The starting design was a nanobody modelled against a putative HAD-superfamily hydrolase from Actinomycetes. All structures were generated by computer, and effects on binding were predicted by scoring them, not measured.

Target sequence: MTSAPHPPTTPEPGRIKAVCLDIDDTLLDNAASSRLGLRALIGNDAAWPVWRHTTEDHYERYVAGEVDFATMCVERTRAFFAAFGEQISDAEAAAREDYRMAAMQAAWRLFDDALPCLEWMRASGLQLAVITNAPSAYQRKKISHTGLAGAFDSMLISGELGVAKPDPRIFHAACESLDAAPHEVVHVGDRLDTDALGAADAGLHGVWLNRSGTEHAPPDGVSMITSLAELPELLVCDLPFAPEIPAQHAPGDPAPRETTRIGALTR

Starting nanobody: EVQLVESGGGLVQPGRSLTLSCAASGSTISDDIMGWYRQAPGKQRELVAAIGRTRTNYADSVKGRFTISRDNAKNSIYLQMNSLRPEDTALYYCARIADSDTQYDYWGQGTQVTVSS

In silico complex, binder last:
């Protein structure tokens, strides 16, 4: 720790045992698929900023428990079309949401950096979990559709638990499911407040995934990366983590970890 | 496919210095996360130093005494070990911990460092 004559050494920090991740706009490019859904619905995406802001406003009410997901979707769609002077019924809004959702779901895909990062973390001996603010069936469908079935040791979904990020209870439930103390767990997500600061406030290591790169310095107490390709260096060089390297079959032989490829595994 | 070859080990007296080298062939390692591990008889393997693109990290037991470095022109990494102690006696391994494109972990054969009078 220090080369100076003591006082007594500080306690050794716990080693990182696990990484938790958000799904939307962390692993899965939800913004791109949502934008394609809007194009399918109205023929173009020129109104994307209005759709995005309308969705954000209404989704906050869902996360706060003020409305259920189906009601949030209907109200969001009514508000969007009302902003352009079109009044529609709840039934018509639901039908438009169904159409938009079908187009969006057909376009779900992972960011290019997601699988390599997940595979590396698994191969390095880390447990993996999801922490996500969404309905259970919806998020489990995303995981299945994008080939991530079996990739995670645990999934913490707000719609199943009745609590949502940044409430520390969802982060602590993730730690308990991984048999790890909060300081042994990293949470990575694209939302500074909900993910990074929420995790840090709960005693985890919070990592803000700032894919847009619009801010260059995180608040004190959290780390920042701009892509998942940067996560291995953060874990190894900035945090108390030592990757497992498999035993070699003979001295000097490489020991590939092909059995840890996420895309090839079904757990 | 990368091949890693360590060299520079030997018998040294306590308090002396030694430089380990790890030369890579078959692939460039300039953007990779590389590390030095060590294993003493009867002990678990431990990571002693790691180097990424711009950052380094060290085990507490070697901090301030050991320095990891990279020379991209020689496709090599080094471990400068100063103020050596008998407890630094171990077989030292170079490893590729990660790159951005592959998930394979590779070890060299190891080079023995023995600190004794």
């Amino acid at each position: 720790m220090t080369s100076a004559p003591h006082p007594p050494t500080t306690p050794e920090p716990g080693r990182i045992k696990a990484v938790c991740l958000d799904i939307d706009d962390t692993l899965l490019d939800n913004a791109a698929s949502s934008r394609l859904g809007l194009r399918a619905l109205i023929g173009n995406d020129a109104a994307w900023p209005v759709w995005r802001h309308t969705t954000e406003d209404h989704y906050e009410r869902y996360v706060a428990g003020e409305v259920d997901f189906a009601t949030m979707c209907v109200e969001r769609t009514r508000a969007f079309f009302a902003a352009f002077g079109e009044q529609i019924s709840d039934a018509e809004a639901a039908a438009r949401e169904d159409y938009r959702m079908a187009a969006m779901q057909a376009a779900w895909r992972l960011f290019d950096d997601a699988l390599p990062c997940l595979e590396w973390m698994r191969a390095s001996g880390l447990q993996l979990a999801v922490i996500t603010n969404a309905p259970s069936a919806y998020q489990r469908k995303k995981i299945s559709h994008t080939g991530l079935a079996g990739a995670f040791d645990s999934m913490l979904i707000s719609g199943e638990l009745g609590v949502a990020k940044p409430d520390p209870r969802i982060f602590h439930a993730a730690c308990e499911s991984l048999d790890a103390a909060p300081h042994e767990v990293v949470h990575v997500g694209d939302r500074l407040d909900t993910d990074a600061l929420g995790a840090a406030d709960a005693g985890l290591h919070g990592v803000w995934l700032n894919r847009s790169g619009t801010e260059h310095a995180p608040p004190d107490g959290v780390s920042m990366i701009t892509s998942l390709a940067e996560l291995p260096e953060l874990l190894v060089c900035d945090l108390p983590f030592a990757p497992e390297i498999p035993a070699q079959h003979a001295p000097g032989d490489p020991a590939p970890r092909e059995t840890t490829r996420i895309g090839a595994l079904t757990r | 496919e990368v091949q890693l070859v360590e060299s520079g080990g030997g018998l040294v007296q306590p308090g002396r210095s030694l430089t380990l080298s790890c030369a890579a062939s078959g692939s460039t390692i300039s953007d990779d996360i590389m590390g030095w591990y060590r294993q003493a008889p009867g002990k678990q393997r431990e990571l002693v130093a790691a180097i990424g693109r711009t950052r380094t990290n060290y085990a507490d037991s070697v901090k301030g005494r050991f320095t990891i470095s990279r020379d991209n022109a020689k496709n090599s990494i080094y471990l400068q070990m100063n103020s050596l102690r008998p407890e630094d006696t171990a077989l030292y391994y170079c490893a590729r911990i990660a790159d951005s494109d592959t998930q394979y972990d590779y070890w060299g054969q190891g080079t023995q460092v023995t600190v004794s009078s």

Numbering runs sequentially along each chain, without an antibody scheme. The nanobody sat against two target helices and an adjoining loop. In CDR2, Arg55 formed salt bridges with target Glu233 and Asp238, while Asn57 hydrogen-bonded to the backbone of target Val236. Ile33 of CDR1 lay against the same helix, and Ile97 and Ala98 of CDR3 met target Trp120 on the other. Framework residues Tyr37, Leu47 and Trp107 held the target loop from Ala242 to Ile245.

## Variant 1

Changing asparagine 57 to glycine, alanine 98 to glutamate, tyrosine 104 to aspartate and aspartate 105 to alanine in the nanobody was strongly disfavored by the calculation. No reliable pose emerged. Glycine cannot supply Asn57's side-chain hydrogen bond, which may have contributed.

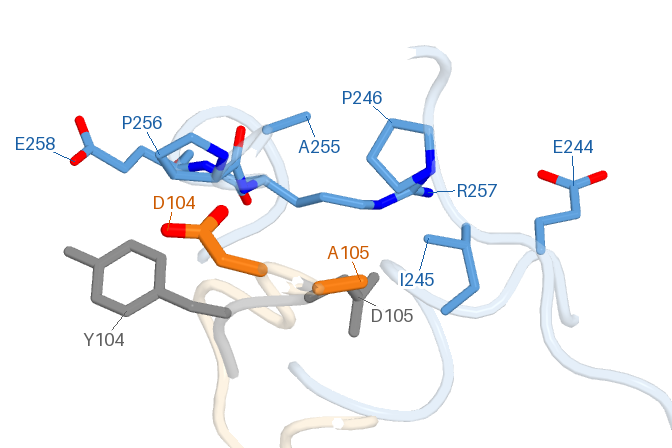
Tyrosine 104 to aspartate and aspartate 105 to alanine, overlaid on the earlier pose near target Ile245 and Pro256, with old side chains gray, new ones orange and target residues blue. These views use one predicted model apiece and draw its polar contacts as dashes; some don't hold up in repeat predictions, and the text doesn't count them.

## Variant 2

Arginine 55 to proline, alanine 98 to leucine and tyrosine 104 to arginine were predicted to weaken binding greatly. The nanobody could not be placed with confidence, plausibly because proline removed the charge behind Arg55's salt bridges and constrained CDR2.

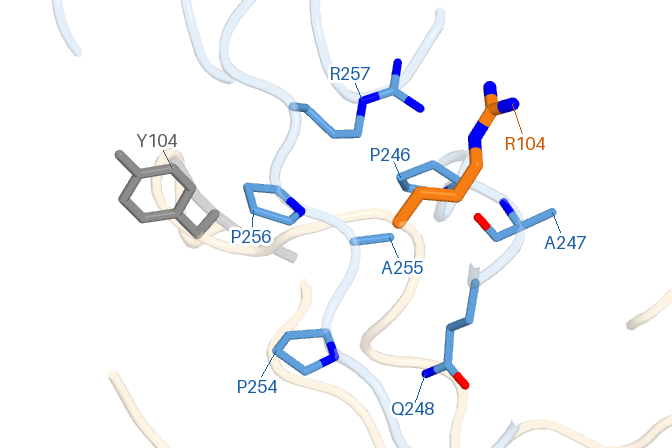
Tyrosine 104 to arginine, overlaid on the earlier pose near target Gln248 and Pro256.

## Variant 3

Aspartate 101 to isoleucine with glutamine 103 to glycine was predicted to improve binding, and this became the working design. Asp101 had lacked a steady partner, whereas Ile101 grazed target Pro116. Gly103 kept only Gln103's faint contact with target Trp120. These contacts explain little, though removing an acid near target Glu119 may have helped.

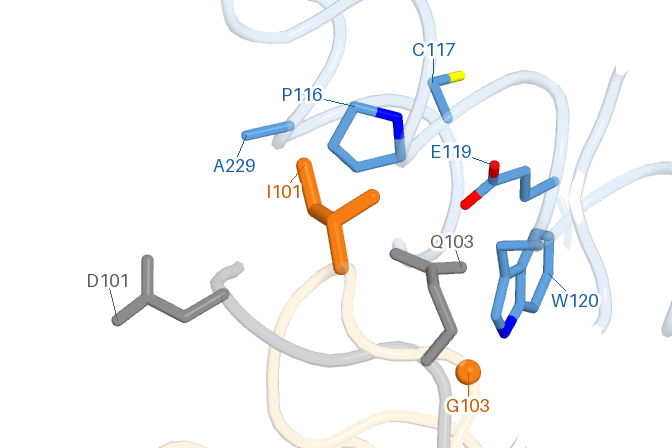
Glutamine 103 to glycine and aspartate 101 to isoleucine, beside target Pro116, Glu119 and Trp120.

## Variant 4

Arginine 55 to tyrosine, isoleucine 97 to arginine, isoleucine 101 to phenylalanine and glycine 103 to lysine gave a far inferior score. The pose was uncertain. Likely liabilities were losing Arg55's charge and introducing one where Ile97 had met nonpolar target Val236 and Pro243.

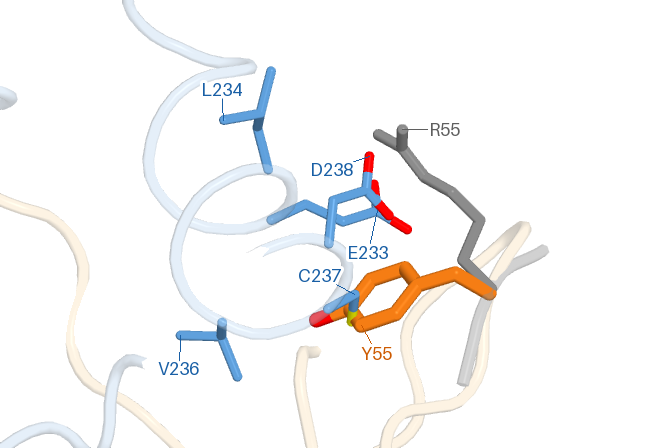
Arginine 55 to tyrosine, overlaid on the earlier pose near target Glu233 and Asp238.

## Variant 5

The calculation disfavored asparagine 57 to phenylalanine with tyrosine 106 to threonine. In a shifted pose, Phe57 rested on target Cys237 and Pro240, and Thr106 brushed target Gln248. The ring's packing apparently did not repay the loss of Asn57's hydrogen bonds to the target backbone at Val236 and Leu239.

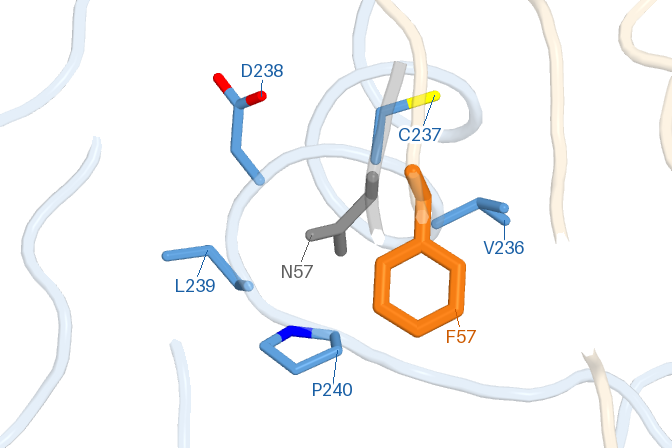
Asparagine 57 to phenylalanine, beside target Val236, Cys237, Leu239 and Pro240.

## Variant 6

Isoleucine 97 to leucine, serine 100 to methionine and aspartate 105 to serine were predicted to strengthen binding and were carried forward. Leu97 retained the backbone hydrogen bond to target Trp120 and the packing against target Pro243, though not Val236. Met100 reached target Ile245, where serine had made no lasting contact, and position 105 stayed unengaged.

As the pose moved, Ile101 settled against target Glu119 and Ala98 eased off target Trp120. Methionine's long, nonpolar side chain may explain the gain, but it was not tested alone.

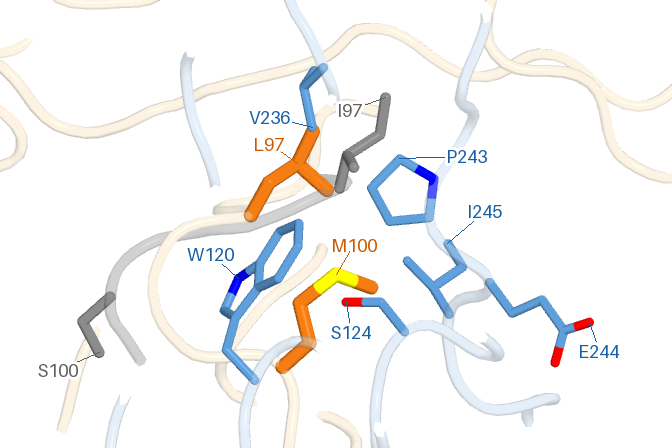
Isoleucine 97 to leucine and serine 100 to methionine, beside target Trp120, Pro243 and Ile245.

## Variant 7

Alanine 50 to isoleucine, leucine 97 to isoleucine, alanine 98 to phenylalanine and tyrosine 104 to valine were far inferior by the score. Ile50 gained packing on target Val236, as did Ile97 and Phe98 on target Trp120, but Val104 lost Tyr104's hold on target His249 and Pro256. The pose shifted, perhaps to fit the added bulk, breaking the links from Arg55, Asn57 and Met100 to target Glu233, Leu239 and Ile245, respectively.

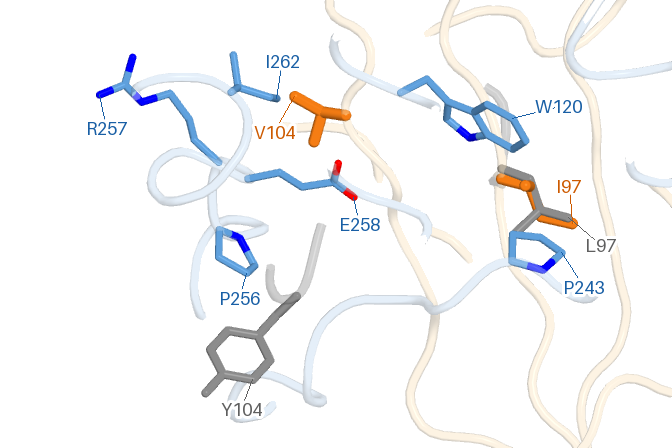
Tyrosine 104 to valine and leucine 97 to isoleucine near target Trp120 and Pro256, with the old binder overlaid on the new pose.

## Variant 8

Predicted binding was sharply impaired by leucine 97 to isoleucine, alanine 98 to glutamate, isoleucine 101 to aspartate and serine 105 to aspartate. Ile97 packed more widely, but Asp101 gave up the contact with target Glu119 and only grazed target Arg261. Repulsion between the added acids and this acidic target surface is a possible cause.

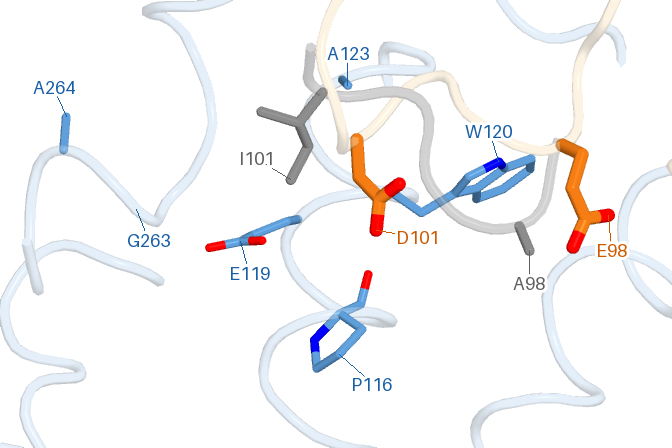
Isoleucine 101 to aspartate and alanine 98 to glutamate, beside target Glu119 and Trp120.

## Variant 9

Isoleucine 33 to histidine, threonine 54 to lysine, arginine 55 to valine and serine 105 to asparagine were heavily disfavored by the calculation. No dependable pose remained. A neighboring lysine apparently could not offset losing both Arg55's salt bridges and Ile33's nonpolar fit against target Pro232 and Val236.

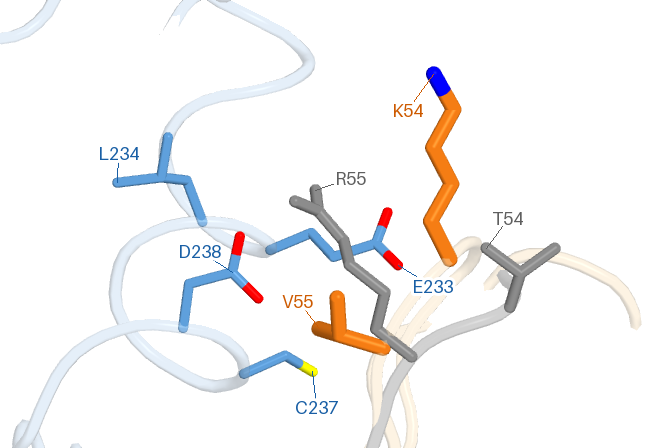
Arginine 55 to valine and threonine 54 to lysine, overlaid on the earlier pose near target Glu233 and Asp238.

## Variant 10

Glycine 52 to leucine with tyrosine 104 to histidine was predicted to weaken binding severely. The placement was unresolved. Gly52 had lain close to target Glu233 and Cys237, where leucine may not fit, and histidine may also have disturbed Tyr104's packing.

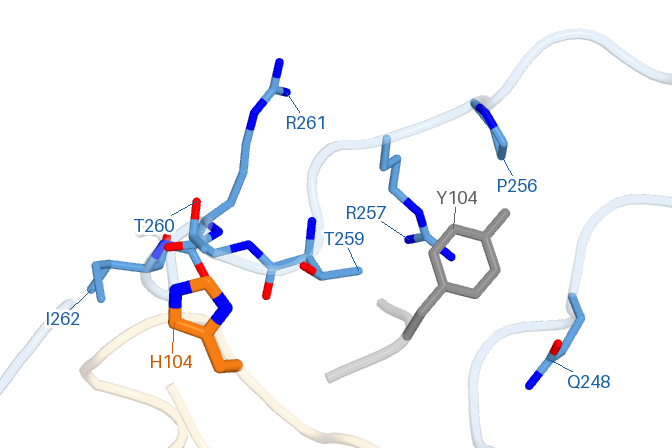
Tyrosine 104 to histidine, overlaid on the earlier pose near target Pro256 and Arg257.

## Variant 11

The score was far inferior with isoleucine 33 to valine, arginine 55 to tyrosine, asparagine 57 to serine and tyrosine 104 to asparagine. No convincing pose was found, probably because packing, salt bridges and hydrogen bonds along target Pro232 to Leu239 were all altered together.

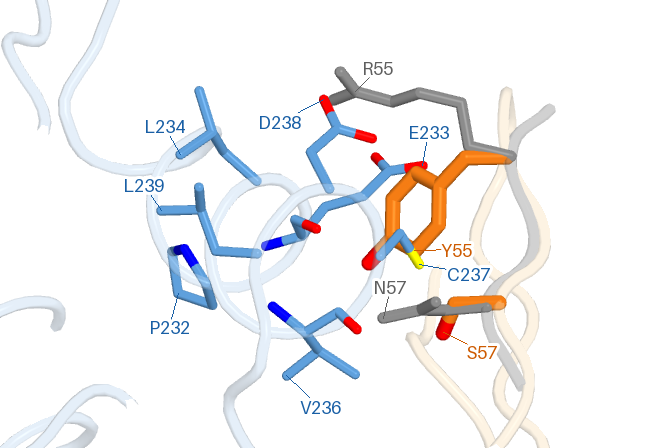
Arginine 55 to tyrosine and asparagine 57 to serine, overlaid on the earlier pose near target Glu233, Val236 and Asp238.

## Variant 12

Isoleucine 33 to arginine, leucine 97 to methionine and threonine 102 to tryptophan were predicted to impair binding greatly. Without a trustworthy pose the cause is unclear, but a long, charged arginine seems ill suited to Ile33's place against target Pro232 and Val236.

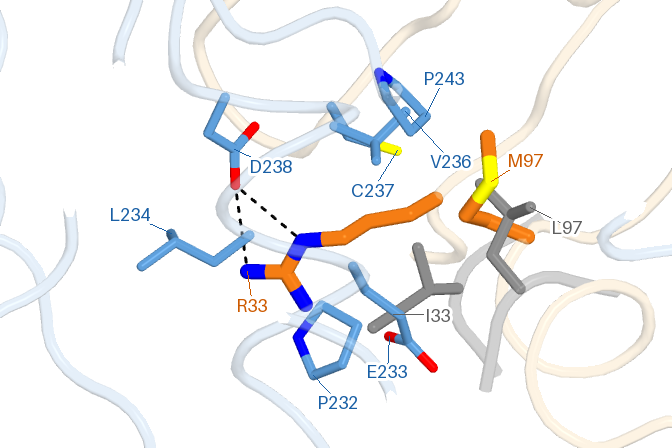
Isoleucine 33 to arginine and leucine 97 to methionine, beside target Pro232, Val236 and Pro243.

## Variant 13

Asparagine 57 to glutamine with tyrosine 104 to phenylalanine was inferior by the score. Gln57 preserved the hydrogen bonds to the target backbone, while Phe104 left target His249 and Pro256. The pose shifted, costing Arg55 its salt bridge to target Glu233, and Met100 and Ile101 their packing. The longer amide may have kept its bonds only by displacing the nanobody.

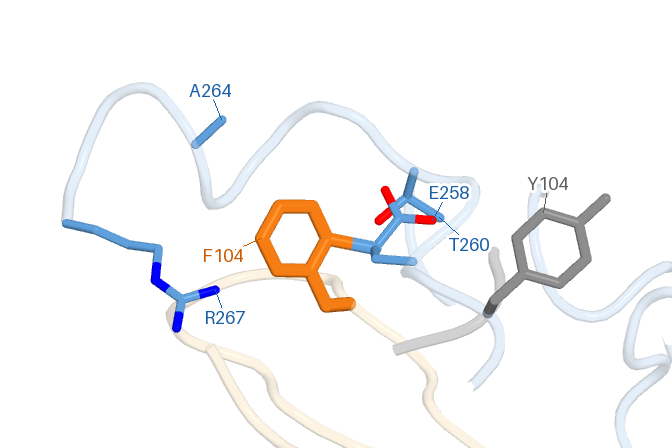
Tyrosine 104 to phenylalanine near target Glu258 and Thr260, with the old binder overlaid on the new pose.

## Variant 14

Threonine 54 to aspartate, isoleucine 101 to serine, tyrosine 104 to aspartate and tyrosine 106 to histidine were favored by the calculation and entered the working design. His106 lay against target Pro246, a possible benefit since Tyr106 had lacked a steady contact, and Ser101 still met target Glu119. However, Asp104 lost the tyrosine's packing and Asp54 put a like charge near target Glu233, so the contacts only partly explain the result.

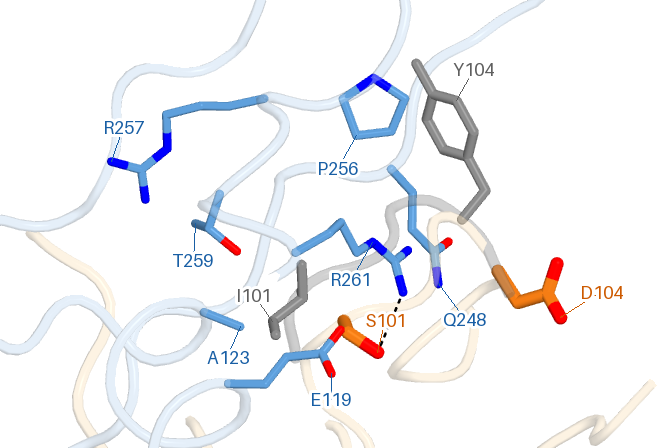
Isoleucine 101 to serine and tyrosine 104 to aspartate, beside target Glu119, Pro256 and Arg257.

## Variant 15

Leucine 97 to isoleucine, alanine 98 to glutamate, serine 105 to proline and histidine 106 to tyrosine were predicted to weaken binding. Yet Ile97 added packing on target Trp120 and Val236, Glu98 made a backbone hydrogen bond to that tryptophan, and Tyr106 reached target Ile245 and His249. These gains leave the outcome unexplained, although the extra acid or position 97's lost contact with target Ile245 may have mattered.

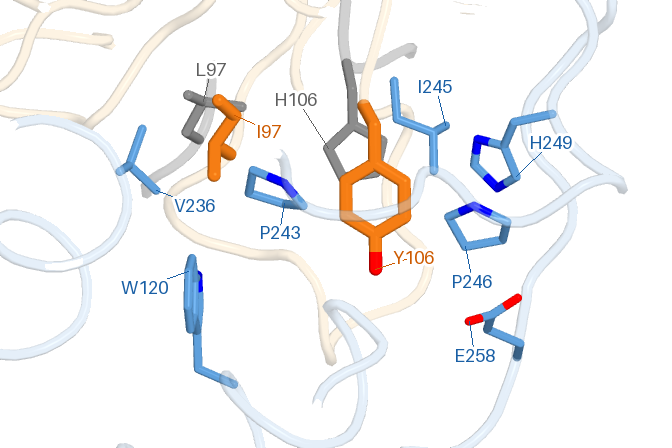
Leucine 97 to isoleucine and histidine 106 to tyrosine, beside target Trp120, Ile245 and Pro246.

## Variant 16

The calculation strongly disfavored asparagine 57 to isoleucine with serine 101 to aspartate. The pose could not be established. Isoleucine lacks Asn57's hydrogen-bonding amide, and Asp101 may have been repelled by target Glu119.

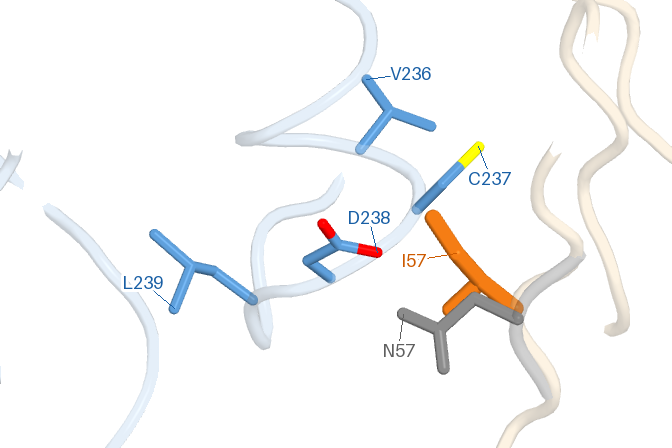
Asparagine 57 to isoleucine, overlaid on the earlier pose near target Val236 and Leu239.

## The final design and the target's preferences

Variant 14 was the best overall, far superior to the start by the score and with a confidently predicted interface. Building on variants 3 and 6, it differed from the start by Asp54, Leu97, Met100, Ser101, Gly103, Asp104, Ser105 and His106.

Final nanobody: EVQLVESGGGLVQPGRSLTLSCAASGSTISDDIMGWYRQAPGKQRELVAAIGRDRTNYADSVKGRFTISRDNAKNSIYLQMNSLRPEDTALYYCARLADMSTGDSHWGQGTQVTVSS

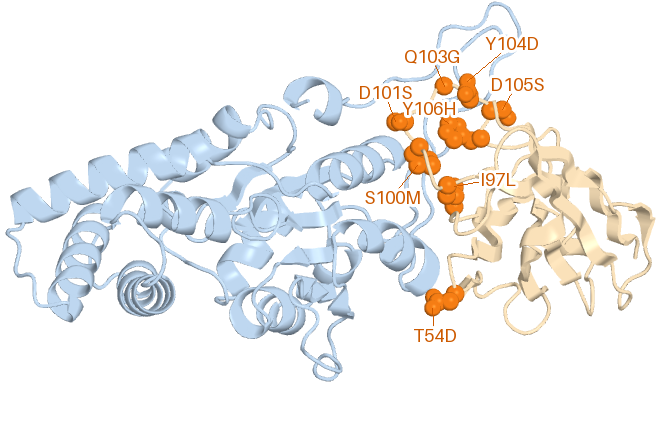
The final complex, with the target pale blue, the binder pale orange and side chains that differ from the start as orange spheres.

Changes always came in groups, so preferences at single positions are inferences. Along target Pro232 to Leu239, the predictions favored the original contacts: nonpolar Ile33, positive Arg55 for target Glu233 and Asp238, and the short amide of Asn57 for the target backbone. Between target Trp120 and the loop around Ile245, they favored hydrophobic Leu97 and Met100, with His106 on target Pro246. Framework Tyr37, Leu47 and Trp107 supported that loop and were never varied.

The predictions argued against replacing binder Ile33, Arg55 or Asn57, enlarging Gly52 or Ala98, or placing an acid at 101 near target Glu119. Acids were tolerated at binder positions 54 and 104. Extra local packing was disfavored when it came at the expense of the CDR2 salt bridges and hydrogen bonds.